# Design review: a minibinder against a helix-turn-helix domain protein

The binder covered a mixed surface on its target, a helix-turn-helix domain protein: a leucine-rich helical face bordered by charged side chains, and a polar loop beside it.

Target sequence: MREWLKKARLNKALTMKQLANKLCISESYYCAIEKGVRQRDMDLSLAEKLSQVLDISLKDILLAESKQREILVD

Starting binder, 91 residues: PSENELIKLYYKIFLKLAVEEVGVKKARKRKNLAAHYAVYFAENPDLSEKEAVKEMKKDIKKDKKKGVFDQEVPEDPDGMSEEELMAFVNN

Co-folded model of the target and the binder:
């Protein structure tokens, strides 16, 4: 579950359907992304689109993803 | 160049250097590492691109020796193919 993504979407008062439409993807695919089932190693292009739609810096998205993965340690 | 433009630049450079050091198969599995290095080097505005590339090469070699590229990472059904990665780094 990508809690950072869910929180960011809710801060923008967007439903999953609305955000999926803004990303030009299906609601089911977006739901899988938010649950962490799809895009487990998130594409930079998706992170860029999320940055634009959610008004979050690309840096902050990539940092949040690093914490969620716990595979990468400094 | 904006911070986002620097992040995108270093993400591509990292993947290219990783392919050269450990091969496309191993580099393909570590896009999150590419994102980590991209943010790190984009935050260091005092480094020139050449200096950042030099440090990045050193860091990739250290990570290789630590086995970072040898970790088994679950298959990602959305992952970039080997062919897509090679096209991306050569573009």
């Amino acid at each position: 579950m990508r809690e950072w993504l869910k929180k960011a979407r809710l801060n923008k008062a967007l439903t999953m359907k609305q955000l999926a439409n803004k990303l030009c993807i299906s609601e089911s695919y977006y739901c899988a992304i938010e649950k962490g089932v799809r895009q487990r190693d998130m594409d930079l292009s998706l992170a860029e689109k999320l940055s634009q739609v959610l008004d979050i810096s690309l840096k902050d998205i990539l940092l949040a993803e690093s914490k969620q993965r716990e595979i990468l340690v400094d | 160049p904006s911070e986002n433009e620097l992040i995108k630049l270093y993400y591509k450079i990292f993947l290219k250097l990783a392919v050269e050091e450990v091969g496309v198969k191993k580099a393909r599995k570590r896009k999150n590492l590419a994102a980590h290095y991209a943010v790190y080097f984009a935050e260091n505005p005092d480094l020139s691109e050449k200096e950042a590339v030099k440090e990045m090469k050193k860091d990739i070699k250290k990570d290789k020796k630590k086995g970072v590229f040898d970790q088994e990472v679950p298959e990602d059904p959305d992952g970039m193919s080997e062919e897509e990665l090679m096209a991306f780094v050569n573009n």

The binder's first and third helices lay against the target's Leu44, Leu58, Lys59, Leu62 and Leu63. The start of the third helix and a later binder loop met the target's Arg38 to Asp43 stretch and nearby Tyr29. All structures and binding effects were computed rather than measured. Each mutant was compared with the parent, meaning the best design up to that point.

## 1. Positions 36, 76 and 78

This mutant changed histidine 36 to tyrosine, aspartate 76 to serine and aspartate 78 to asparagine. The binder's His36 had no stable contact, while its Asp76 hydrogen-bonded to the backbone of target Asp41. Its Asp78 engaged the target's Tyr29 and Gln39 and formed a salt bridge with Arg38.

The mutant was predicted to bind about as well, and the parent stayed. Tyr36 and Ser76 only grazed the target. Asn78 lost the salt bridge but kept the hydrogen bond to target Tyr29, which an amide can also make.

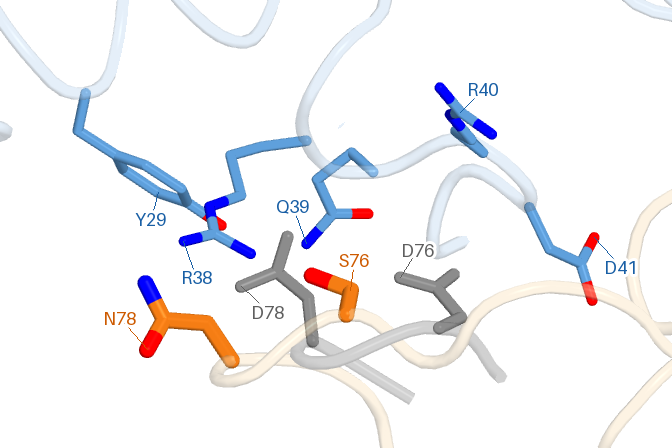
Aspartate 76 to serine and aspartate 78 to asparagine near target Tyr29 and Arg38 to Asp41, with old side chains gray, new ones orange and target residues blue. Only one of the repeated predictions is pictured each time, with dashes for its possible hydrogen bonds; a bond that most other predictions lack is treated as absent in the text.

## 2. Position 29

Lysine 29, in the binder's second helix and just brushing target Asp41, was changed to arginine.

Introducing arginine raised the predicted affinity greatly, and this mutant became the parent. Arg29 itself still only brushed Asp41. Elsewhere, the binder's Lys31, Asn32 and Pro74 gained contacts with the target's Asp43, Asp41 and Arg40, respectively, while some other contacts lapsed. The loops may have settled into a better fit, but the direct contact did not explain the gain.

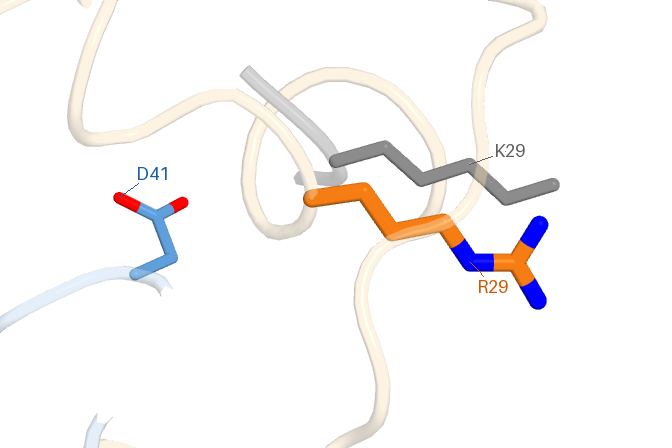
Lysine 29 to arginine beside target Asp41.

## 3. Positions 11, 43 and 68

The mutations were tyrosine 11 to phenylalanine, glutamate 43 to tyrosine and valine 68 to methionine. These residues had, in order, rested on target Leu44, formed a salt bridge with target Lys59 and grazed target Leu72.

Against the parent, the mutant likely lost on predicted binding and was dropped. Phe11 and Met68 made the same contacts as before. Tyr43 lay against Lys59 but could not pair with its charge, and the binder's Glu3 also lost its bridge to that lysine. Those losses may have mattered, though no mutation was isolated.

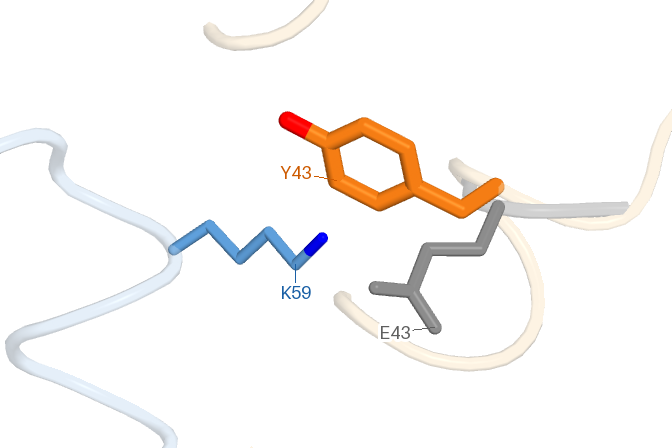
Glutamate 43 to tyrosine beside target Lys59.

## 4. Positions 4, 76 and 78

This mutant changed asparagine 4 to glutamine, aspartate 76 to proline and aspartate 78 to glutamate. The binder's Asn4 lay against target Leu58. In this parent, Asp76 hydrogen-bonded to the target's Tyr29 and Gln39 backbone, and both aspartates paired with target Arg38.

The modelled interface became much weaker, and the parent was kept. No reliable bound arrangement emerged, so new contacts could not be read. Proline removes a carboxylate and restricts the backbone, which might have disturbed the loop, but the other mutations could have contributed.

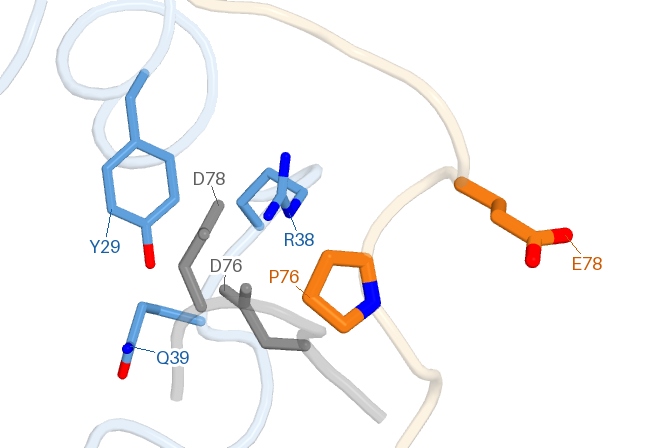
Aspartate 76 to proline and aspartate 78 to glutamate, overlaid on the parent's pose near target Tyr29, Arg38 and Gln39.

## 5. Position 33

Leucine 33, in the binder's third helix and in light contact with target Ile71, was changed to lysine.

I'd call this neutral for predicted binding, and it was not adopted. Lys33 skimmed the target's Ile71 and Val73, suggesting a peripheral site that tolerated charge. The binder's Asp76 and Asp78 both lost their salt bridges to target Arg38 without evident cost.

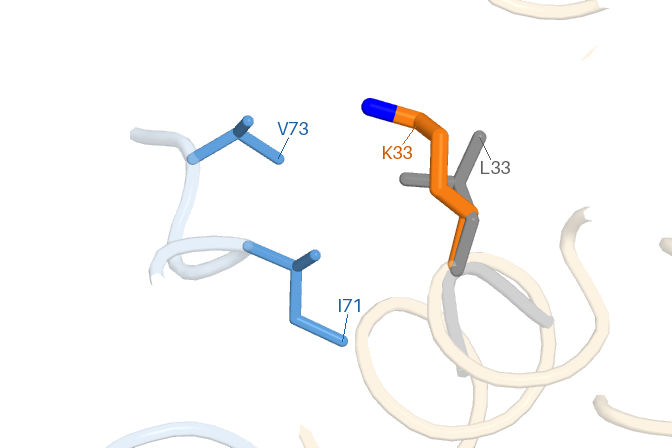
Leucine 33 to lysine near target Ile71 and Val73.

## 6. Position 79

Glycine 79, a binder loop residue lying loosely against the target's Tyr29, Gln39 and Asp43, was changed to histidine.

The mutant's predicted affinity decreased, so the parent stood. His79 grazed target Asp41 instead, and the salt bridge from binder Lys31 to that aspartate disappeared, as did the one from binder Glu3 to target Lys59. A ring may have been hard to accommodate where glycine had allowed a close approach.

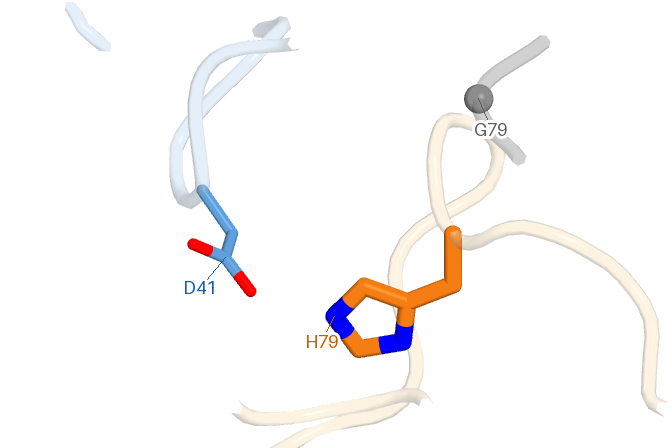
Glycine 79 to histidine near target Asp41, with the parent overlaid on the mutant's pose.

## 7. Position 35

Alanine 35, in the binder's third helix and resting on target Leu62, was changed to glycine.

With glycine in place, the binder was predicted to bind better, and it became the parent. Contact with Leu62 thinned and binder Glu3 let go of target Lys59, but binder Arg30 gained a backbone hydrogen bond to target Asp41. Glycine usually destabilizes helices; here, removing a methyl group may have let the helix and preceding loop sit more favorably.

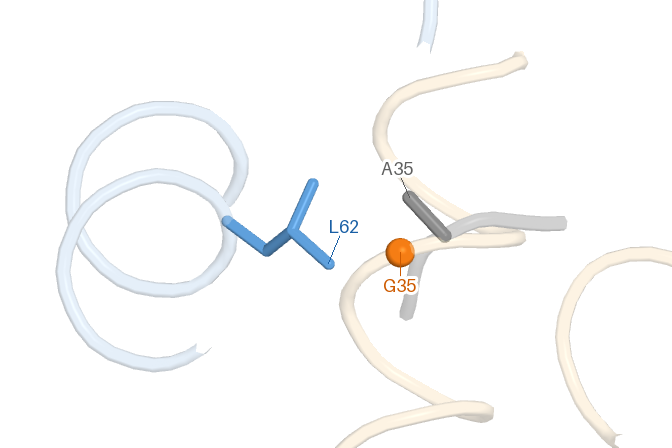
Alanine 35 to glycine beside target Leu62.

## 8. Positions 7, 68 and 88

The mutations were isoleucine 7 to leucine, valine 68 to alanine and phenylalanine 88 to tyrosine. The binder's Ile7 lay against target Lys59, its Val68 had no lasting contact, and its Phe88 grazed target Leu44.

Introducing these mutations raised the predicted affinity, and all were carried forward. Leu7 reached target Leu58 as well as Lys59, Ala68 settled against target Leu72, and Tyr88 still only grazed Leu44. Better nonpolar fit was a plausible reason, although no single mutation could be credited.

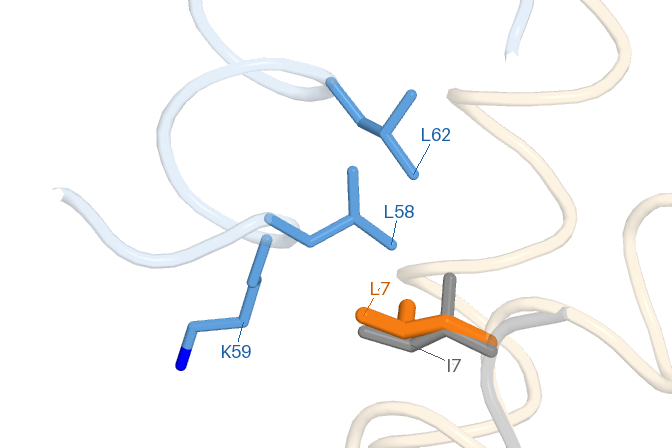
Isoleucine 7 to leucine near target Leu58, Lys59 and Leu62.

## 9. Positions 11, 32 and 78

This mutant changed tyrosine 11 to phenylalanine, asparagine 32 to serine and aspartate 78 to glutamate. The binder's Tyr11 rested on target Leu44. Its Asn32 touched target Arg69 and made a backbone hydrogen bond to target Asp41, and its Asp78 met the target's Tyr29 and Arg38.

Against the parent, the mutant lost heavily on predicted binding and was set aside. Phe11 and Ser32 preserved their contacts, while Glu78 and its neighbor Pro77 lost hold of target Arg38. Bridges to that arginine had lapsed harmlessly before, so the contacts did not account for so large a drop.

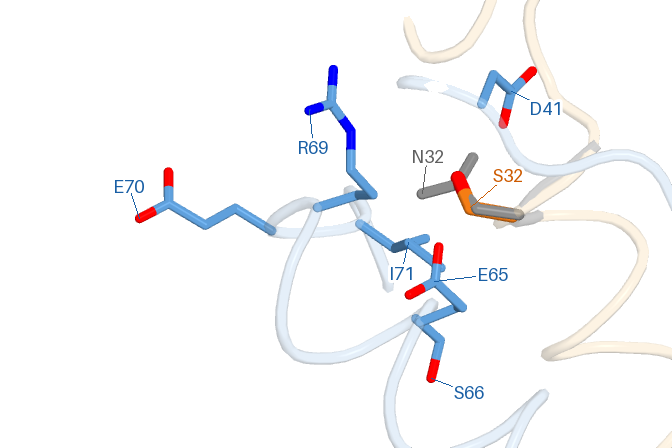
Asparagine 32 to serine near target Asp41, Ser66 and Arg69 to Ile71.

## 10. Positions 8, 39 and 77

The mutations were lysine 8 to arginine, valine 39 to leucine and proline 77 to alanine. The binder's Lys8 paired with target Glu48, its Val39 nestled among the target's Lys59, Leu62 and Leu63, and its Pro77 leaned on target Arg38.

The modelled interface became weaker, and the parent remained. Arg8 and Leu39 kept the same partners, but Ala77 made no lasting contact, and binder Asp76 lost its hydrogen bond to target Tyr29. A looser loop without proline, or crowding by leucine, could have been responsible.

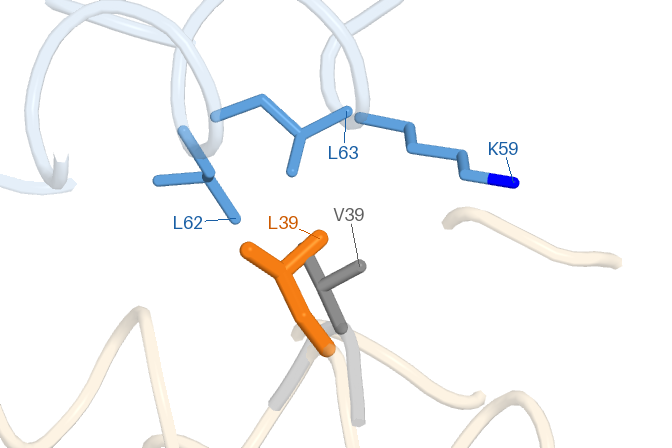
Valine 39 to leucine among target Lys59, Leu62 and Leu63.

## 11. Position 88

Tyrosine 88, in the binder's fifth helix and at the fringe of target Leu44, was changed to proline.

I'd call this a heavy loser for predicted binding, and it was discarded. Pro88 made no stable contact, the binder shifted on the target, and its Asp76 and Asp78 came away from target Tyr29. Proline removes the aromatic ring and disrupts helices, so the damage probably spread through the binder's own structure.

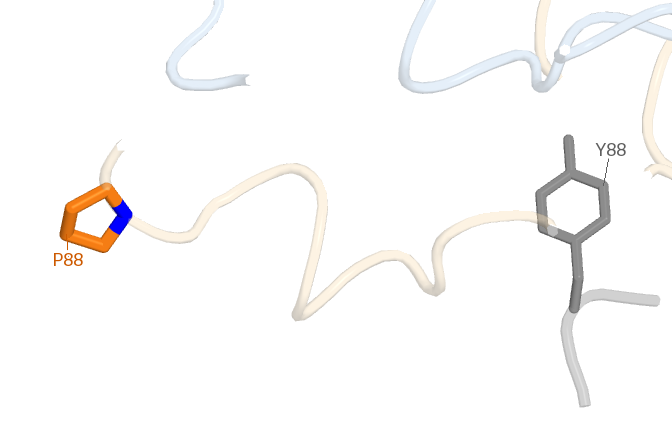
Tyrosine 88 to proline, with the parent overlaid on the mutant's pose.

## 12. Position 62

Lysine 62, in the binder's fourth helix and without a regular target partner, was changed to arginine.

The mutant's predicted affinity was maintained, and the parent stayed. Arg62 just reached target Val73. Preserving the charge at the edge of the interface apparently changed little.

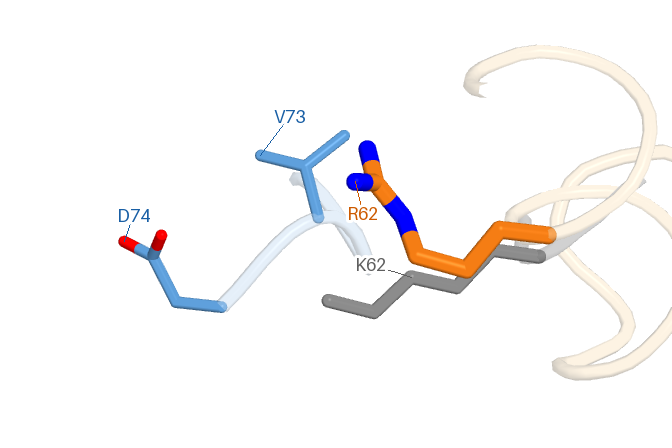
Lysine 62 to arginine near target Val73 and Asp74.

## 13. Position 79

Glycine 79, still loosely touching the target's Tyr29, Gln39 and Asp43, was changed to tyrosine.

With tyrosine in place, the binder was predicted to bind far worse, and the parent was retained. Tyr79 pressed against target Asp41, while binder Asp78 replaced Asp76 as the hydrogen-bond partner of target Tyr29. Together with the histidine mutant, this suggested that the loop needed glycine's small size or backbone freedom.

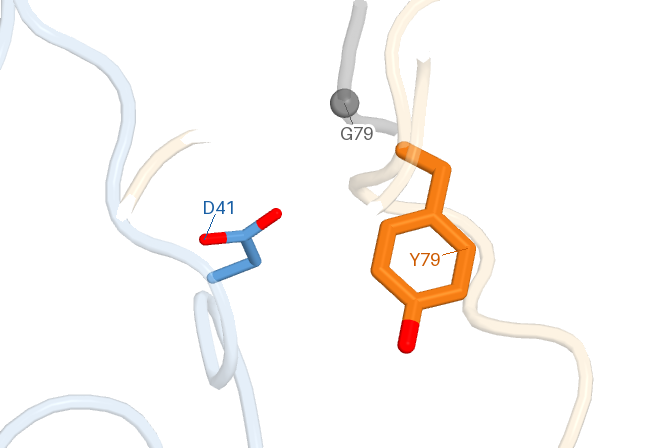
Glycine 79 to tyrosine near target Asp41, with the parent overlaid on the mutant's pose.

## 14. Positions 7, 30 and 68

This mutant changed leucine 7 to phenylalanine, arginine 30 to lysine and alanine 68 to isoleucine. The binder's Leu7 touched the target's Leu58 and Lys59, and its Ala68 touched target Leu72. Its Arg30 hydrogen-bonded to target Asp41 and the backbone of target Glu70, close to the like charge of target Arg69.

Introducing these mutations sharply lowered the predicted affinity, and none was kept. Phe7 lost Leu58, Ile68 lost Leu72, and Lys30 retained only the backbone bond to Asp41. The larger nonpolar groups may have fitted poorly, and lysine lacks arginine's broad hydrogen-bonding group, but these effects could not be separated.

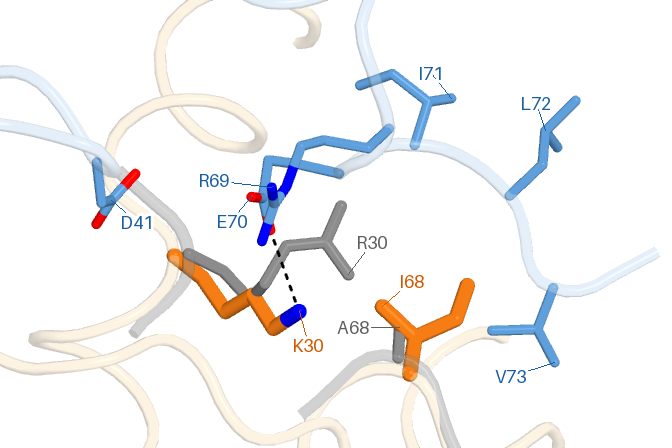
Arginine 30 to lysine and alanine 68 to isoleucine near target Asp41 and Arg69 to Val73.

## 15. Position 67

Glycine 67, a binder loop residue that grazed target Leu72, was changed to valine.

Against the parent, valine lost by a wide margin on predicted binding and was not taken up. Val67 had no stable target contact. Glycines just after a helix often adopt backbone angles that branched valine resists, so a distorted turn was a plausible cause.

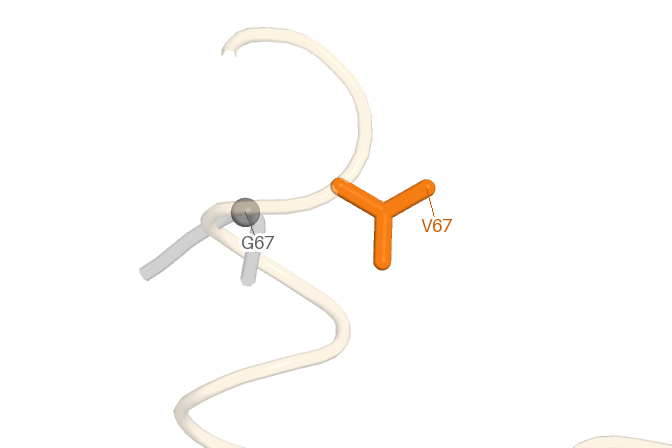
Glycine 67 to valine, with the parent overlaid on the mutant's pose.

## 16. Position 88

Tyrosine 88, in marginal contact with target Leu44, was changed to leucine.

The modelled interface became weaker, so tyrosine stayed. Leu88 no longer reached Leu44, and no other contact changed. Leucine suits a helix, which may explain why it cost less than proline, but the aromatic ring seemed useful, perhaps in supporting the binder's fold.

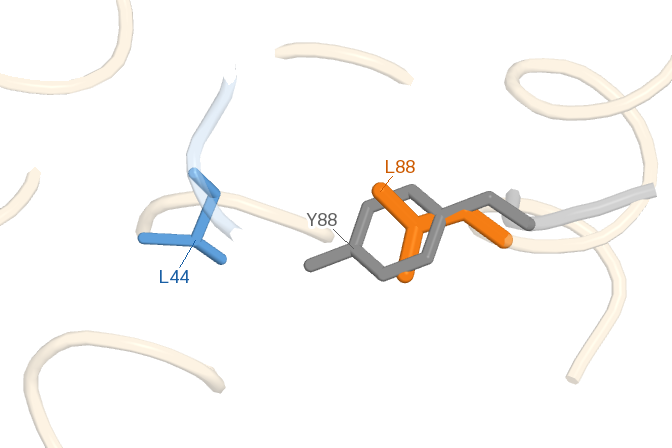
Tyrosine 88 to leucine near target Leu44.

## 17. Positions 30, 62 and 73

The mutations were arginine 30 to lysine, lysine 62 to alanine and valine 73 to methionine. The binder's Arg30 hydrogen-bonded to the target's Asp41 and Glu70, its Lys62 had no partner, and its Val73 skimmed the target's Arg40, Asp41 and Arg69.

I'd call the combination a major loser for predicted binding, and the parent stood. Lys30 again lacked the Glu70 bond, and Ala62 made no contact. Met73 pressed on target Asp41, while binder Asp76 lost its bond to target Tyr29. Both mutants carrying Lys30 fared badly, which implicated it without isolating it.

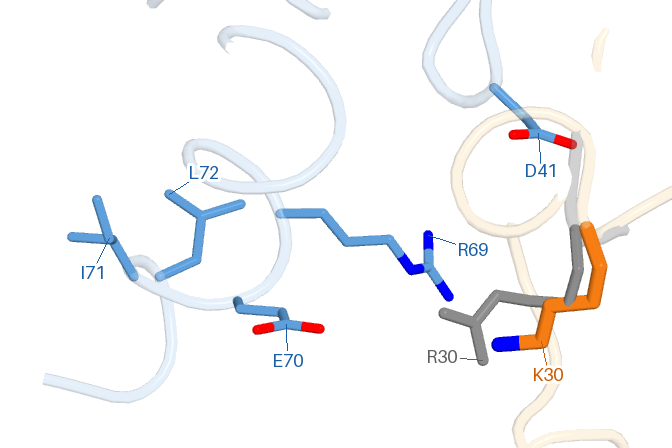
Arginine 30 to lysine near target Asp41 and Arg69 to Leu72.

## 18. Position 78

Aspartate 78, which lay against target Tyr29 and paired with target Arg38, was changed to glutamine.

The mutant's predicted affinity was maintained, and the parent was kept. Gln78 stayed on Tyr29, but the salt bridges to Arg38 vanished. New hydrogen bonds from binder Glu75 to target Arg38 and from binder Gln71 to target Arg69 may have compensated. As with asparagine earlier, a negative charge here appeared dispensable.

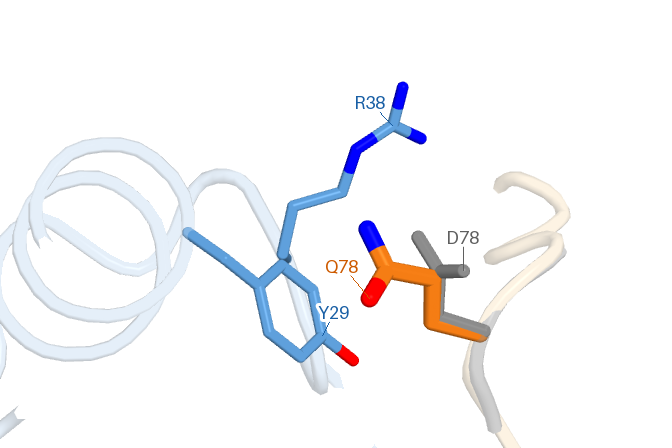
Aspartate 78 to glutamine near target Tyr29 and Arg38.

## 19. Positions 7, 39 and 76

This mutant changed leucine 7 to phenylalanine, valine 39 to alanine and aspartate 76 to glycine. The binder's Leu7 and Val39 together covered the target's Leu58, Lys59, Leu62 and Leu63, while its Asp76 held the target's Tyr29, Arg38 and Gln39.

With these mutations in place, the binder was predicted to bind far worse, and they were dropped. No placement on the target could be trusted. Altering the nonpolar patch and the polar loop together may have left too little to anchor the binder.

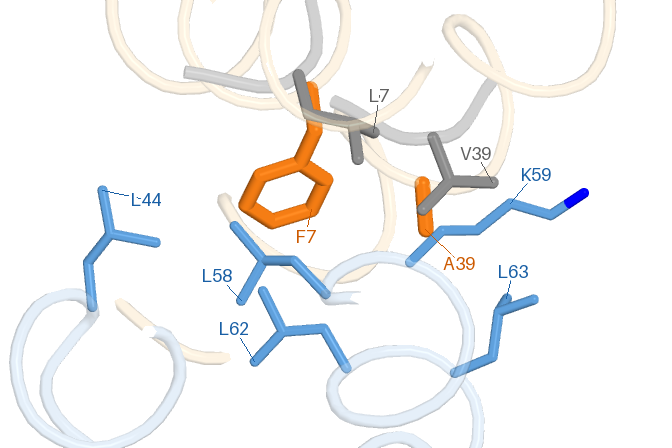
Leucine 7 to phenylalanine and valine 39 to alanine near target Leu44, Leu58, Lys59, Leu62 and Leu63.

## The resulting design

The best design was mutant 8, which carried Leu7, Arg29, Gly35, Ala68 and Tyr88. It was predicted to bind far better than the starting binder, with a confidently modelled interface.

Final sequence: PSENELLKLYYKIFLKLAVEEVGVKKARRRKNLAGHYAVYFAENPDLSEKEAVKEMKKDIKKDKKKGAFDQEVPEDPDGMSEEELMAYVNN

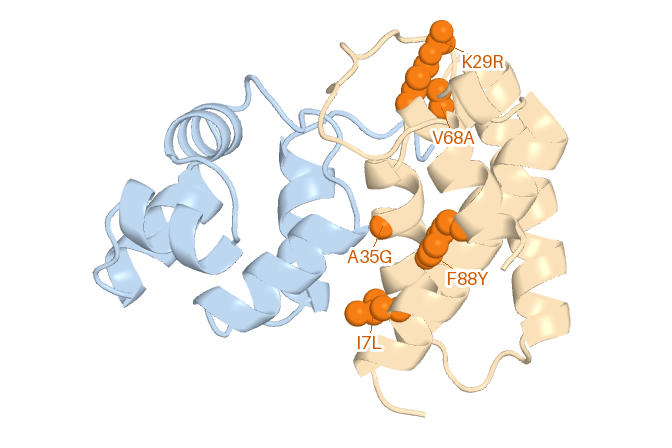
The whole final complex, with the target pale blue, the binder pale orange and side chains that differ from the start shown as orange spheres.

## What this target wants from a binder

On the helical face, the predictions favored medium-sized nonpolar side chains: binder Leu7 against target Leu58 and Lys59, and binder Val39 against target Lys59, Leu62 and Leu63. Around them, binder Tyr11 covered target Leu44, Glu3 and Glu43 paired with target Lys59, and Lys8 paired with target Glu48.

At the target's Asp41 and Asp43, the favored design offered backbone hydrogen bonds from binder positions 30 to 32 and salt bridges from Lys31. Binder Asp76 hydrogen-bonded to target Tyr29 and Gln39, while binder position 78 tolerated a neutral amide. Small Ala68 suited target Leu72.

The clearest predicted preferences, each tested alone, were for residues that hardly touched the target when tested: arginine at binder position 29, glycine at 35, 67 and 79, and tyrosine over leucine or proline at 88. The predictions argued against bulky replacements for Gly67 or Gly79 and against proline in the fifth helix. Phe7, Phe11, Lys30 and Glu78 also appeared only in losing mutants, but always alongside other mutations, so the case for avoiding them was less certain.